Researcher: A binder for this site on a Moraxella PIN domain must cover exposed hydrophobic side chains while satisfying the charged and polar groups among them. How does a nanobody manage both?

Target sequence: MAYLLDTHIVLWLNYEPHKITYELEQILLNKNHKIYFSSVNIWEVAIKSKLDKLDIVGANPKGLYDDLLDGGYDELAVLSKHCIQ

Starting nanobody: QVQLVESGGGLVQAGGSLRLACIASGRTRILKFMAWFRQAPGKEREFVAAITWLAGTTYYGESVKGRFTISRDNAKNTVYLQMNRLKPEDTAVYFCAARKNLRGISLGPEEFDFWGQGTQVTVSS

Predicted complex (target, then binder):
């Protein structure tokens, strides 16, 4: 199974772990699942940070990216065809 | 850069209780699992208990199930091991360990990235 994390989930994983449910944790724990984040996640955080609308203390796009790679999540390259679907 | 410091070890009579603590410091945001292992002289490190940092799911080694309880305080970056009904066979150095990768439920010592220095627990008859 392959999963693409949305932006608020990647923020929860790294800055608000108490928001992660048991069910979501079980999905993340299963190593037969391929867990991805995307440049869209990072871009959305960067835009919110620039507009001063990022509500999580200490969160920033560079720190989030580094933490996701350290956590063993794979970055999914976004192609134009992925955006059209 | 994560440091783990154990405390609470000591000498206790069989049947007694001890509570170990492990305080994490540094870049603790990346931690996803914390665990206790133990090692008696001449033996390999043995898994004791683990807890996930996200949802708090717990795992126990068969020899301690029902007697030991792992818990956490995320605000203090601390994991505890409550050890009840201690036996001489529980005598060991107890190590705190942490893992930054959440993938998989394999909990061997090779899966853990950060280790404390250990705290001695001695159970006398």
């Amino acid at each position: 199974m392959a999963y693409l994390l949305d932006t608020h989930i990647v923020l929860w994983l790294n800055y608000e772990p108490h928001k992660i449910t048991y069910e979501l944790e079980q999905i993340l724990l299963n190593k037969n699942h391929k867990i991805y984040f995307s440049s869209v996640n990072i871009w959305e955080v960067a835009i919110k940070s620039k507009l001063d609308k990022l509500d999580i203390v200490g969160a920033n796009p560079k720190g989030l990216y580094d933490d996701l790679l350290d956590g063993g999540y794979d970055e999914l390259a976004v192609l134009s065809k992925h955006c059209i679907q | 850069q994560v440091q783990l410091v154990e405390s609470g070890g000591g000498l206790v009579q069989a049947g007694g209780s001890l509570r170990l603590a492990c305080i994490a410091s540094g870049r603790t945001r990346i931690l996803k699992f914390m665990a206790w292992f133990r090692q008696a002289p001449g033996k390999e490190r043995e898994f004791v208990a683990a807890i996930t940092w996200l949802a708090g799911t717990t795992y126990y080694g068969e020899s301690v199930k029902g007697r030991f309880t792992i818990s956490r305080d995320n605000a203090k970056n601390t994991v505890y091991l409550q050890m009840n009904r201690l036996k001489p066979e529980d005598t060991a150095v107890y190590f705190c360990a942490a893992r930054k990768n959440l993938r998989g439920i394999s909990l061997g010592p090779e899966e853990f990235d950060f280790w404390g220095q250990g705290t001695q627990v001695t159970v006398s008859s």

Modeller: We can only ask what is predicted, since every structure and outcome here is computed, not measured. Numbering runs sequentially along each chain, without an antibody scheme. Mutations are always in the nanobody, and I label target residues as such.

Researcher: Take L54I, N101Q and L102W. L54 in CDR2 rests on target L13, P17 and I20. In CDR3, N101 grazes target G71 and G72, and L102 covers target L28 and L29.

Modeller: This mutant ranks lower than the start. W102 adds target E25 and Y73, and Q101 stays peripheral, but I54 loses target L13. Poorer coverage of that hydrophobic patch may outweigh the gains.

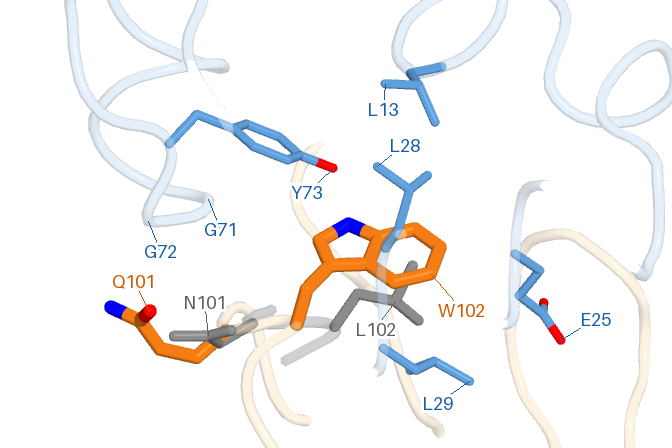
L102W and N101Q near target L28, L29 and G71, with old side chains gray, new ones orange and target residues blue. Dashes in these pictures mark polar contacts in a single prediction; only those that persist from model to model count as bonds in the text.

Researcher: What about L54V, A55N and R103I? Beside L54, A55 hydrogen-bonds through its backbone to target E25, while R103 in CDR3 lies against target K31.

Modeller: It scores below the start. No reliable binding geometry emerges, so contacts cannot explain why.

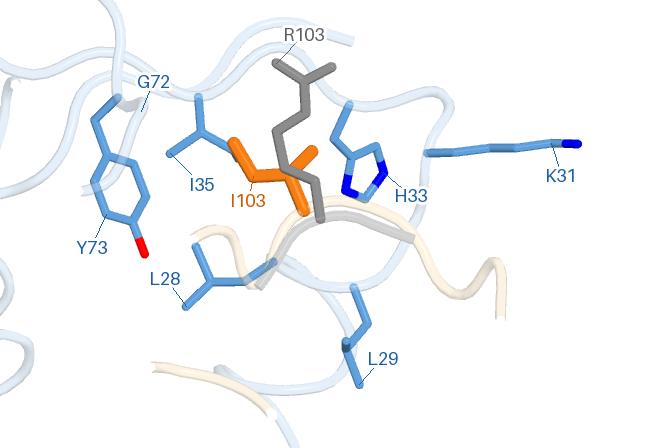
R103I near target L28, K31 and H33.

Researcher: And A55Y with Y59M? A55 sits against target E25, and Y59 only brushes target L29.

Modeller: The ranking is essentially unchanged, so the start stays. Y55 keeps the backbone bond and adds target T21 and Y22, while M59 makes no lasting contact. The extra coverage brings no evident net benefit.

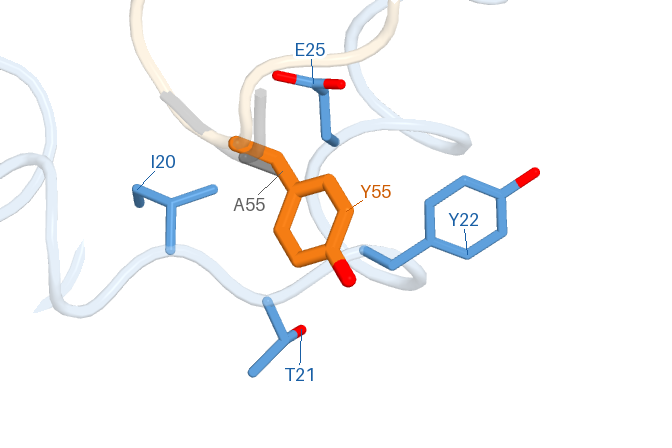
A55Y beside target T21, Y22 and E25.

Researcher: L102R and R103D replace the leucine on target L28 and L29 and the arginine on target K31. What follows?

Modeller: It ranks about level with the start and is not kept. D103 still meets target K31, and R102 hydrogen-bonds to the backbone of target L28, H33 and G72. The new arginine may compensate for what is removed.

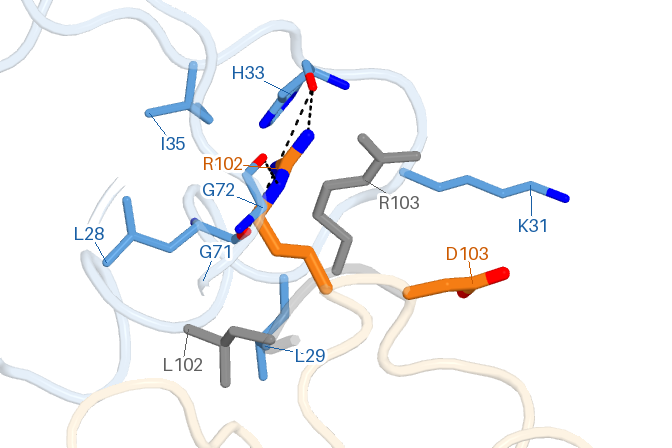
L102R and R103D near target L28, K31, H33 and G72.

Researcher: Consider I30F, A55L, T57H and L102I. I30 in CDR1 skims target D67, A55 and T57 bond to target E25, and L102 covers target L28 and L29.

Modeller: The mutant underperforms the start in silico. Its placement is uncertain, and no single mutation can be blamed.

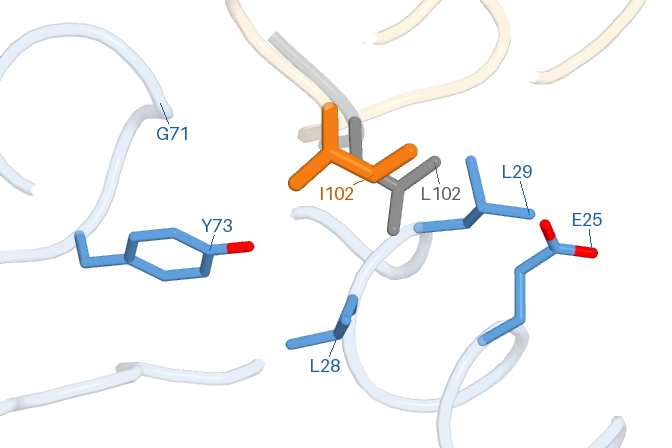
L102I near target L28, L29 and Y73.

Researcher: How about M34S, L54F, L102I and I105F? M34 has no stable contact, L54 and L102 sit on their hydrophobic patches, and I105 grazes target L29.

Modeller: It ranks higher and becomes the best design so far. F54 keeps target L13, P17 and I20 and extends to target E25 and L28. I102 adds target Y73 and a backbone bond to target G71, and F105 meets target K31. Fuller hydrophobic coverage probably helps, though no mutation is isolated.

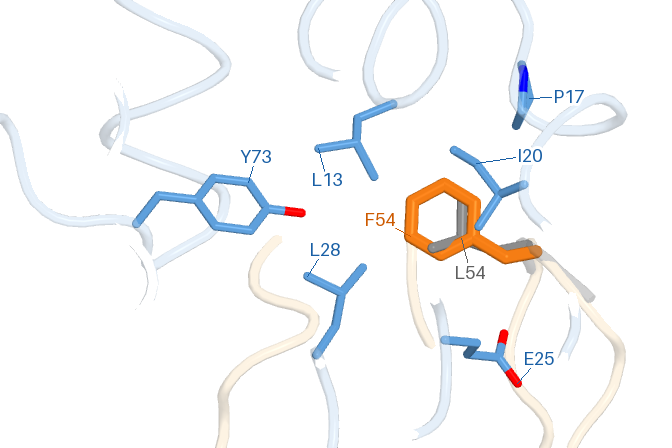
L54F among target L13, P17, I20 and L28.

Researcher: On that design, what do R29H, K32Y and K100Y do? R29 touches target Y15 and forms a salt bridge with target D67. K32 brushes target L13 and N14, and K100 pairs with target D70.

Modeller: Binding is predicted to be much weaker. There is no dependable structure, but removing positive charge beside the target's aspartates is a plausible cause.

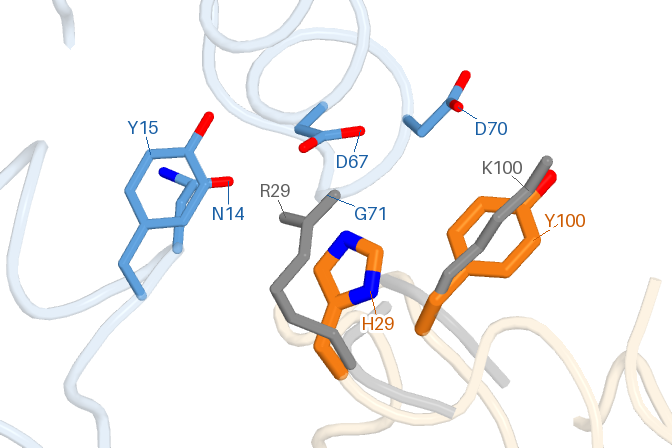
R29H and K100Y near target Y15, D67 and D70.

Researcher: And R27L with T57S? R27 pairs with target D67. T57 hydrogen-bonds to target E25 and Q26 and touches target L29.

Modeller: This scores below the best design so far. L27 has no stable contact, and S57 retains only the bond to target E25. Either the lost salt bridge or serine's reduced contact could be responsible.

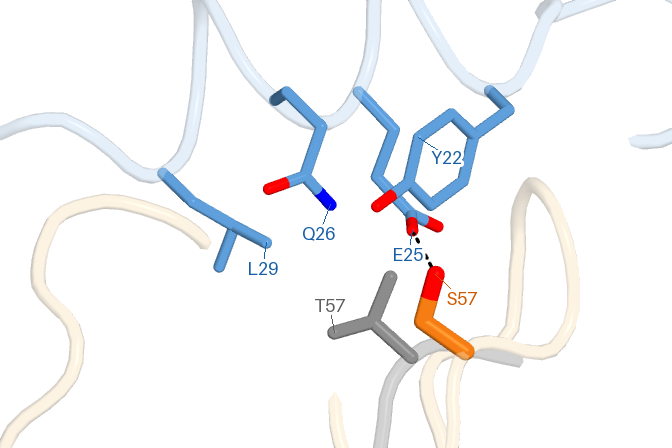
T57S beside target E25, Q26 and L29.

Researcher: What of A55Y, N101T and F105E? A55 contacts target Y22 and E25, N101 target G71, and F105 target K31.

Modeller: The mutant outperforms the best design so far in silico and replaces it. Y55 adds target T21, T101 hydrogen-bonds to the backbone of target G71, and E105 just reaches target K31. That bond or charge attraction may help; A55Y brings no net gain in its earlier pairing.

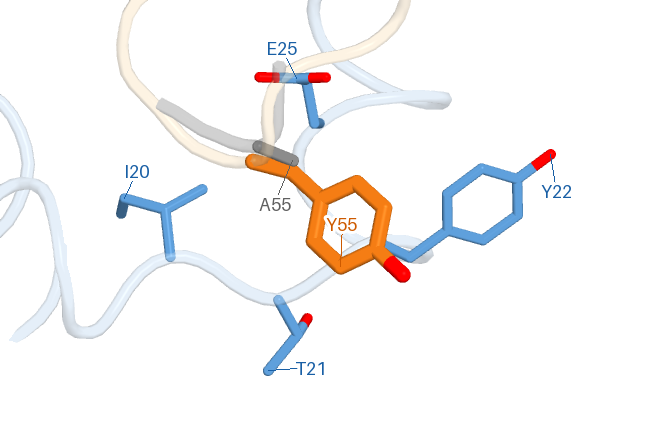
A55Y near target I20, T21, Y22 and E25.

Researcher: Then come I30L, Y55A and L107F. I30 skims target D67, Y55 covers target T21, Y22 and E25, and L107 has no persistent contact.

Modeller: This ranks better, and all three carry forward. A55 gives up target T21, L30 grazes target D67 and D70, and F107 stays off the target. These contacts explain little, though the gain may be indirect, as G104 regains a backbone bond to target L29.

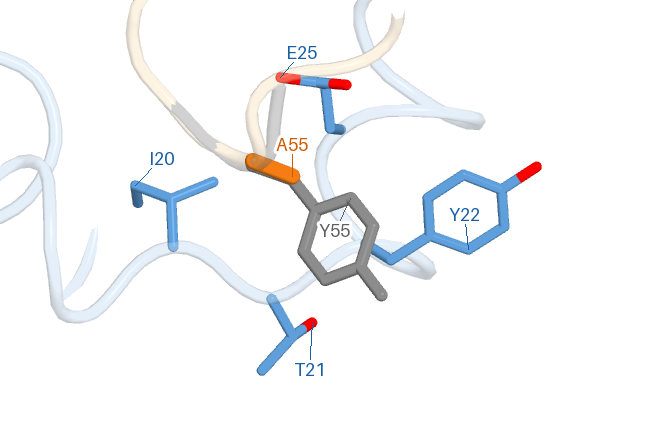
Y55A beside target T21, Y22 and E25.

Researcher: What happens with F54Y, T57H, R103F and G104M? F54 fills its hydrophobic patch and T57 bonds to target E25. R103 now bonds to the backbone of target L28, N30 and H33, and G104 to that of target L29.

Modeller: It ranks far lower than the best design so far. Y54 and H57 gain contacts, but F103 and M104 hardly reach the target, and K100 loses its salt bridge. Losing CDR3's polar anchors probably dominates.

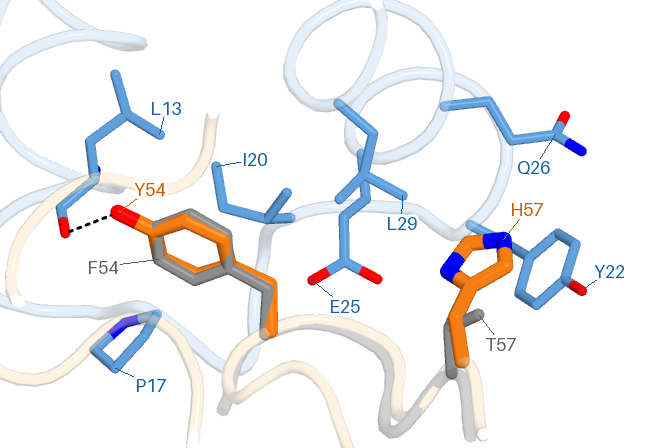
F54Y and T57H near target L13, Y22 and E25.

Researcher: And F33I with T101N? F33 leans on target L29, and T101 bonds to the backbone of target G71.

Modeller: This mutant is predicted to bind more tightly and becomes the best design so far. Both new residues touch only lightly, but I102 regains target Y73 and its backbone bond to target G71, and L30 settles against target D67. The benefit may come from better-seated neighbours.

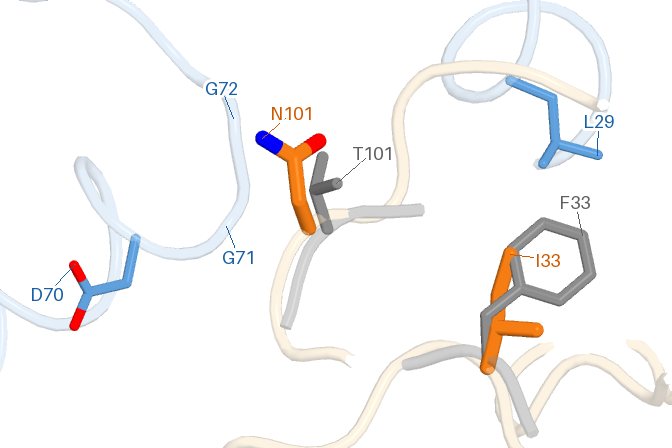
T101N and F33I near target L29, D70 and G71.

Researcher: Take L30V, Y59P, K100Y and R103M. L30 contacts target D67, Y59 brushes target L29, K100 pairs with target D70, and R103 bonds to the target backbone.

Modeller: It scores far below the best design so far. V30 and P59 make little or no contact. Y100 touches target D70 without a salt bridge, and M103 lies against target I35, G72 and Y73 without hydrogen bonds. Packing apparently cannot replace those polar interactions.

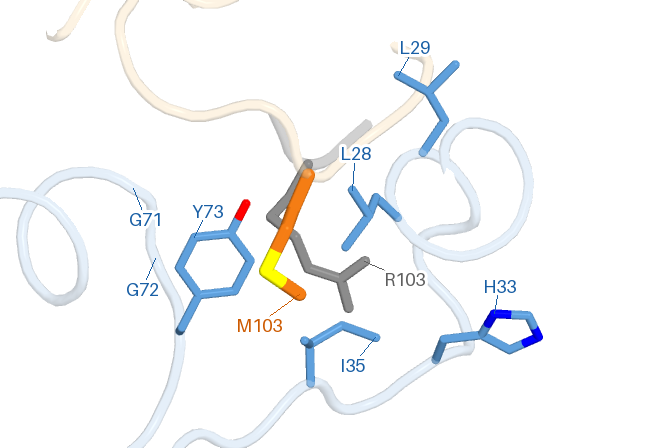
R103M near target I35, G72 and Y73.

Researcher: What about F54L, I102F, R103P and G104Y? F54 and I102 both reach target L28, and I102, R103 and G104 all bond to the target backbone.

Modeller: The mutant ranks far worse than the best design so far. L54 loses target L28, and F102 loses target G71 and Y73. Y104 keeps its backbone bond, but proline cannot donate arginine's hydrogen bonds. These losses probably add up.

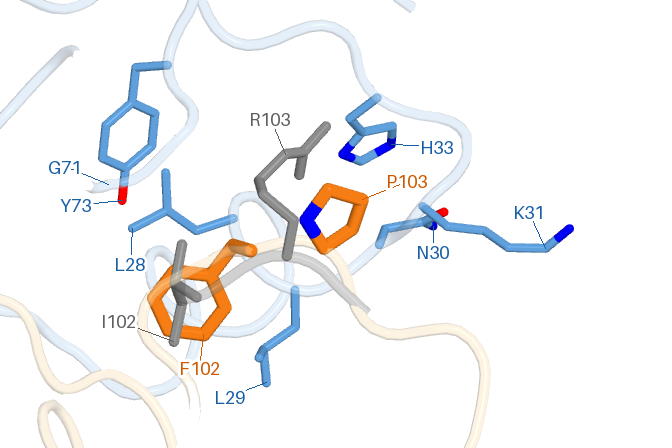
R103P and I102F near target L28, L29, N30 and K31.

Researcher: How do R29K, A55D and Y59F fare? R29 rests on target Y15, A55 on target Y22 and E25, and Y59 grazes target L29.

Modeller: They underperform the best design so far in silico. K29 and F59 make only glancing contact. D55 keeps the backbone bond but puts a negative charge beside target E25, which likely repels it.

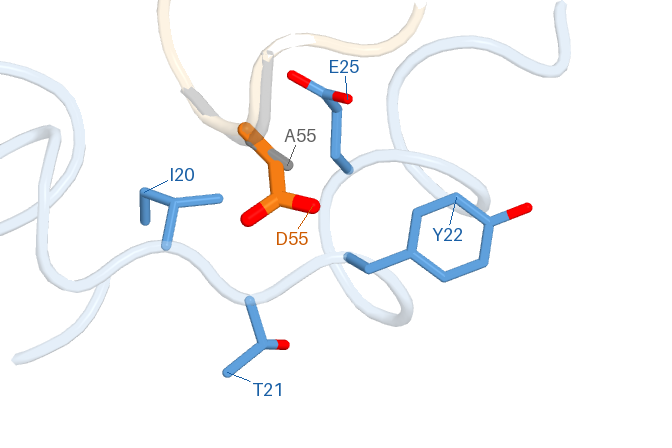
A55D beside target Y22 and E25.

Researcher: Suppose A55D comes with R29L and G56Y. R29 and A55 start from the same contacts, and G56 just skims target E25.

Modeller: Predicted binding is much weaker than for the best design so far. Y56 spreads over target I20, T21, Y22 and E25, but D55 loses its backbone bond, L29 shifts to target P17, and F54 loses target L28. Added bulk and charge may unseat CDR2.

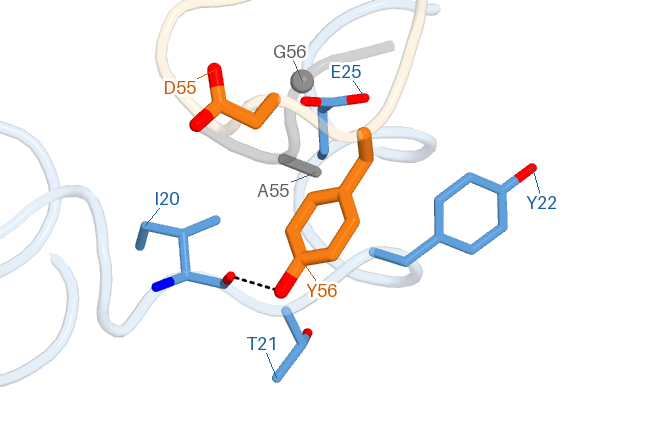
G56Y and A55D near target I20, T21, Y22 and E25.

Researcher: And K32L, F54L, I102L and F107L? K32 brushes target G71 and Y73, F54 spans the patch from target L13 to L28, I102 covers target L28, L29 and Y73, and F107 has no stable contact.

Modeller: This ranks far lower than the best design so far. L54 holds only target P17 and I20, L102 loses target Y73, and R27 loses its salt bridge. L32 and L107 make little or no contact. Thinner hydrophobic coverage is a likely contributor.

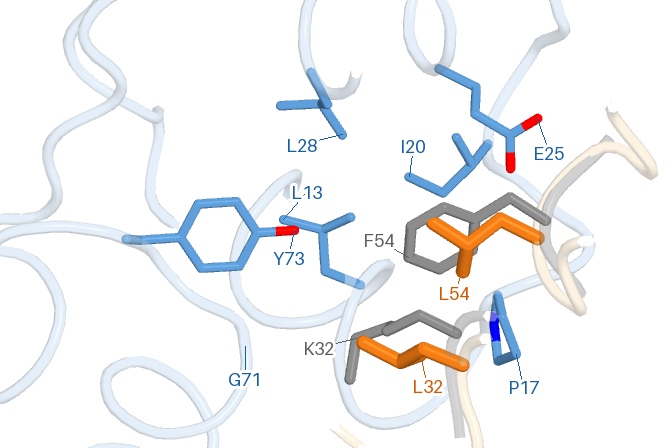
F54L and K32L near target P17, I20, L28 and G71.

Researcher: What of R29F and T52G? R29 touches target Y15, while T52 lies against target E25 and hydrogen-bonds to it.

Modeller: The pair scores below the best design so far. F29 only grazes target D67, G52 lacks the bonding hydroxyl, and R27 loses its salt bridge. New backbone bonds from F54 and G56 to target E25 seem insufficient to compensate.

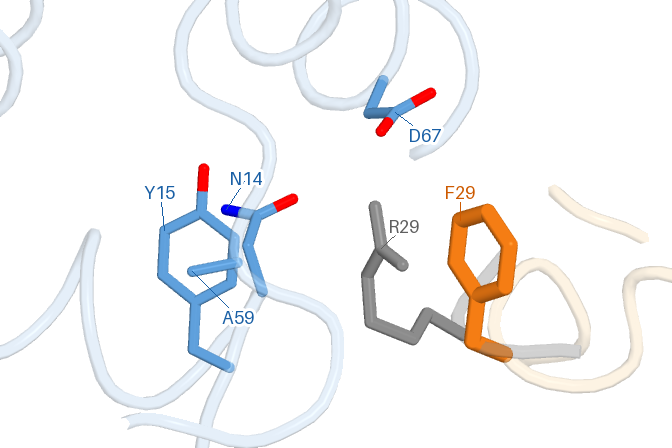
R29F near target N14, Y15 and D67.

Researcher: Consider R29H, F54H, K100R and R103I. The old residues engage target Y15, the hydrophobic patch, target D70 and the target backbone, respectively.

Modeller: It ranks far worse than the best design so far, with no trustworthy geometry to inspect. A more polar ring at 54 and the loss of hydrogen-bond donors at 103 are plausible causes.

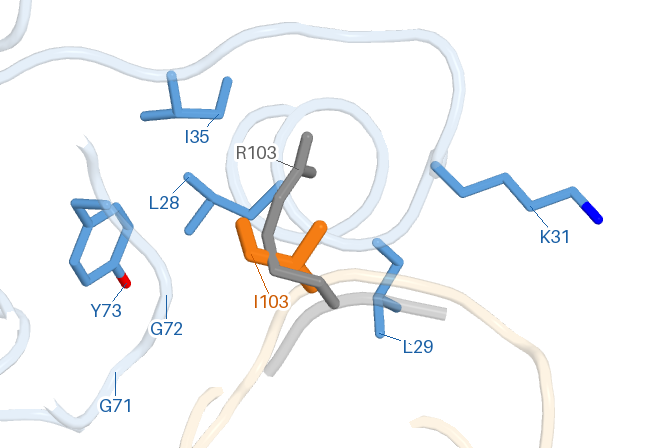
R103I near target L28, K31 and G72.

Researcher: Which design is best overall?

Modeller: The one reached with F33I and T101N, which ranks far higher than the start and has a confidently predicted interface. Its net mutations are I30L, F33I, M34S, L54F, L102I, I105E and L107F.

Final nanobody: QVQLVESGGGLVQAGGSLRLACIASGRTRLLKISAWFRQAPGKEREFVAAITWFAGTTYYGESVKGRFTISRDNAKNTVYLQMNRLKPEDTAVYFCAARKNIRGESFGPEEFDFWGQGTQVTVSS

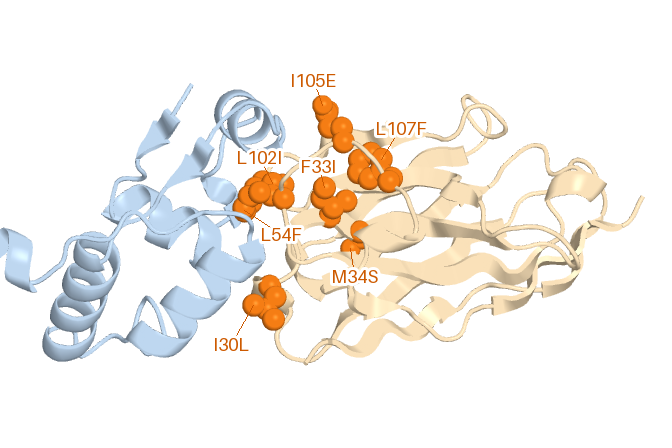
The final complex, with the target pale blue, the binder pale orange and side chains that differ from the start as orange spheres.

Researcher: So what does this target want from a binder?

Modeller: The predictions favor hydrophobic packing bordered by polar anchors, although grouped mutations make each assignment an inference. Phenylalanine at 54 covers target L13, P17, I20 and L28, and isoleucine at 102 covers target L28, L29 and Y73. Around them, T52, T57 and the backbone of 55 hydrogen-bond to target E25. R103 and G104 hold the target backbone, while R27 and K100 pair with target D67 and D70.

The predictions disfavor mutants that shrink 54, put an acid at 55, or strip positive charge from beside the target's aspartates. Mutants lacking R103 also rank lower, except the one that supplies arginine at 102. Extra contact from a bulky side chain is not expected to pay if it costs these anchors.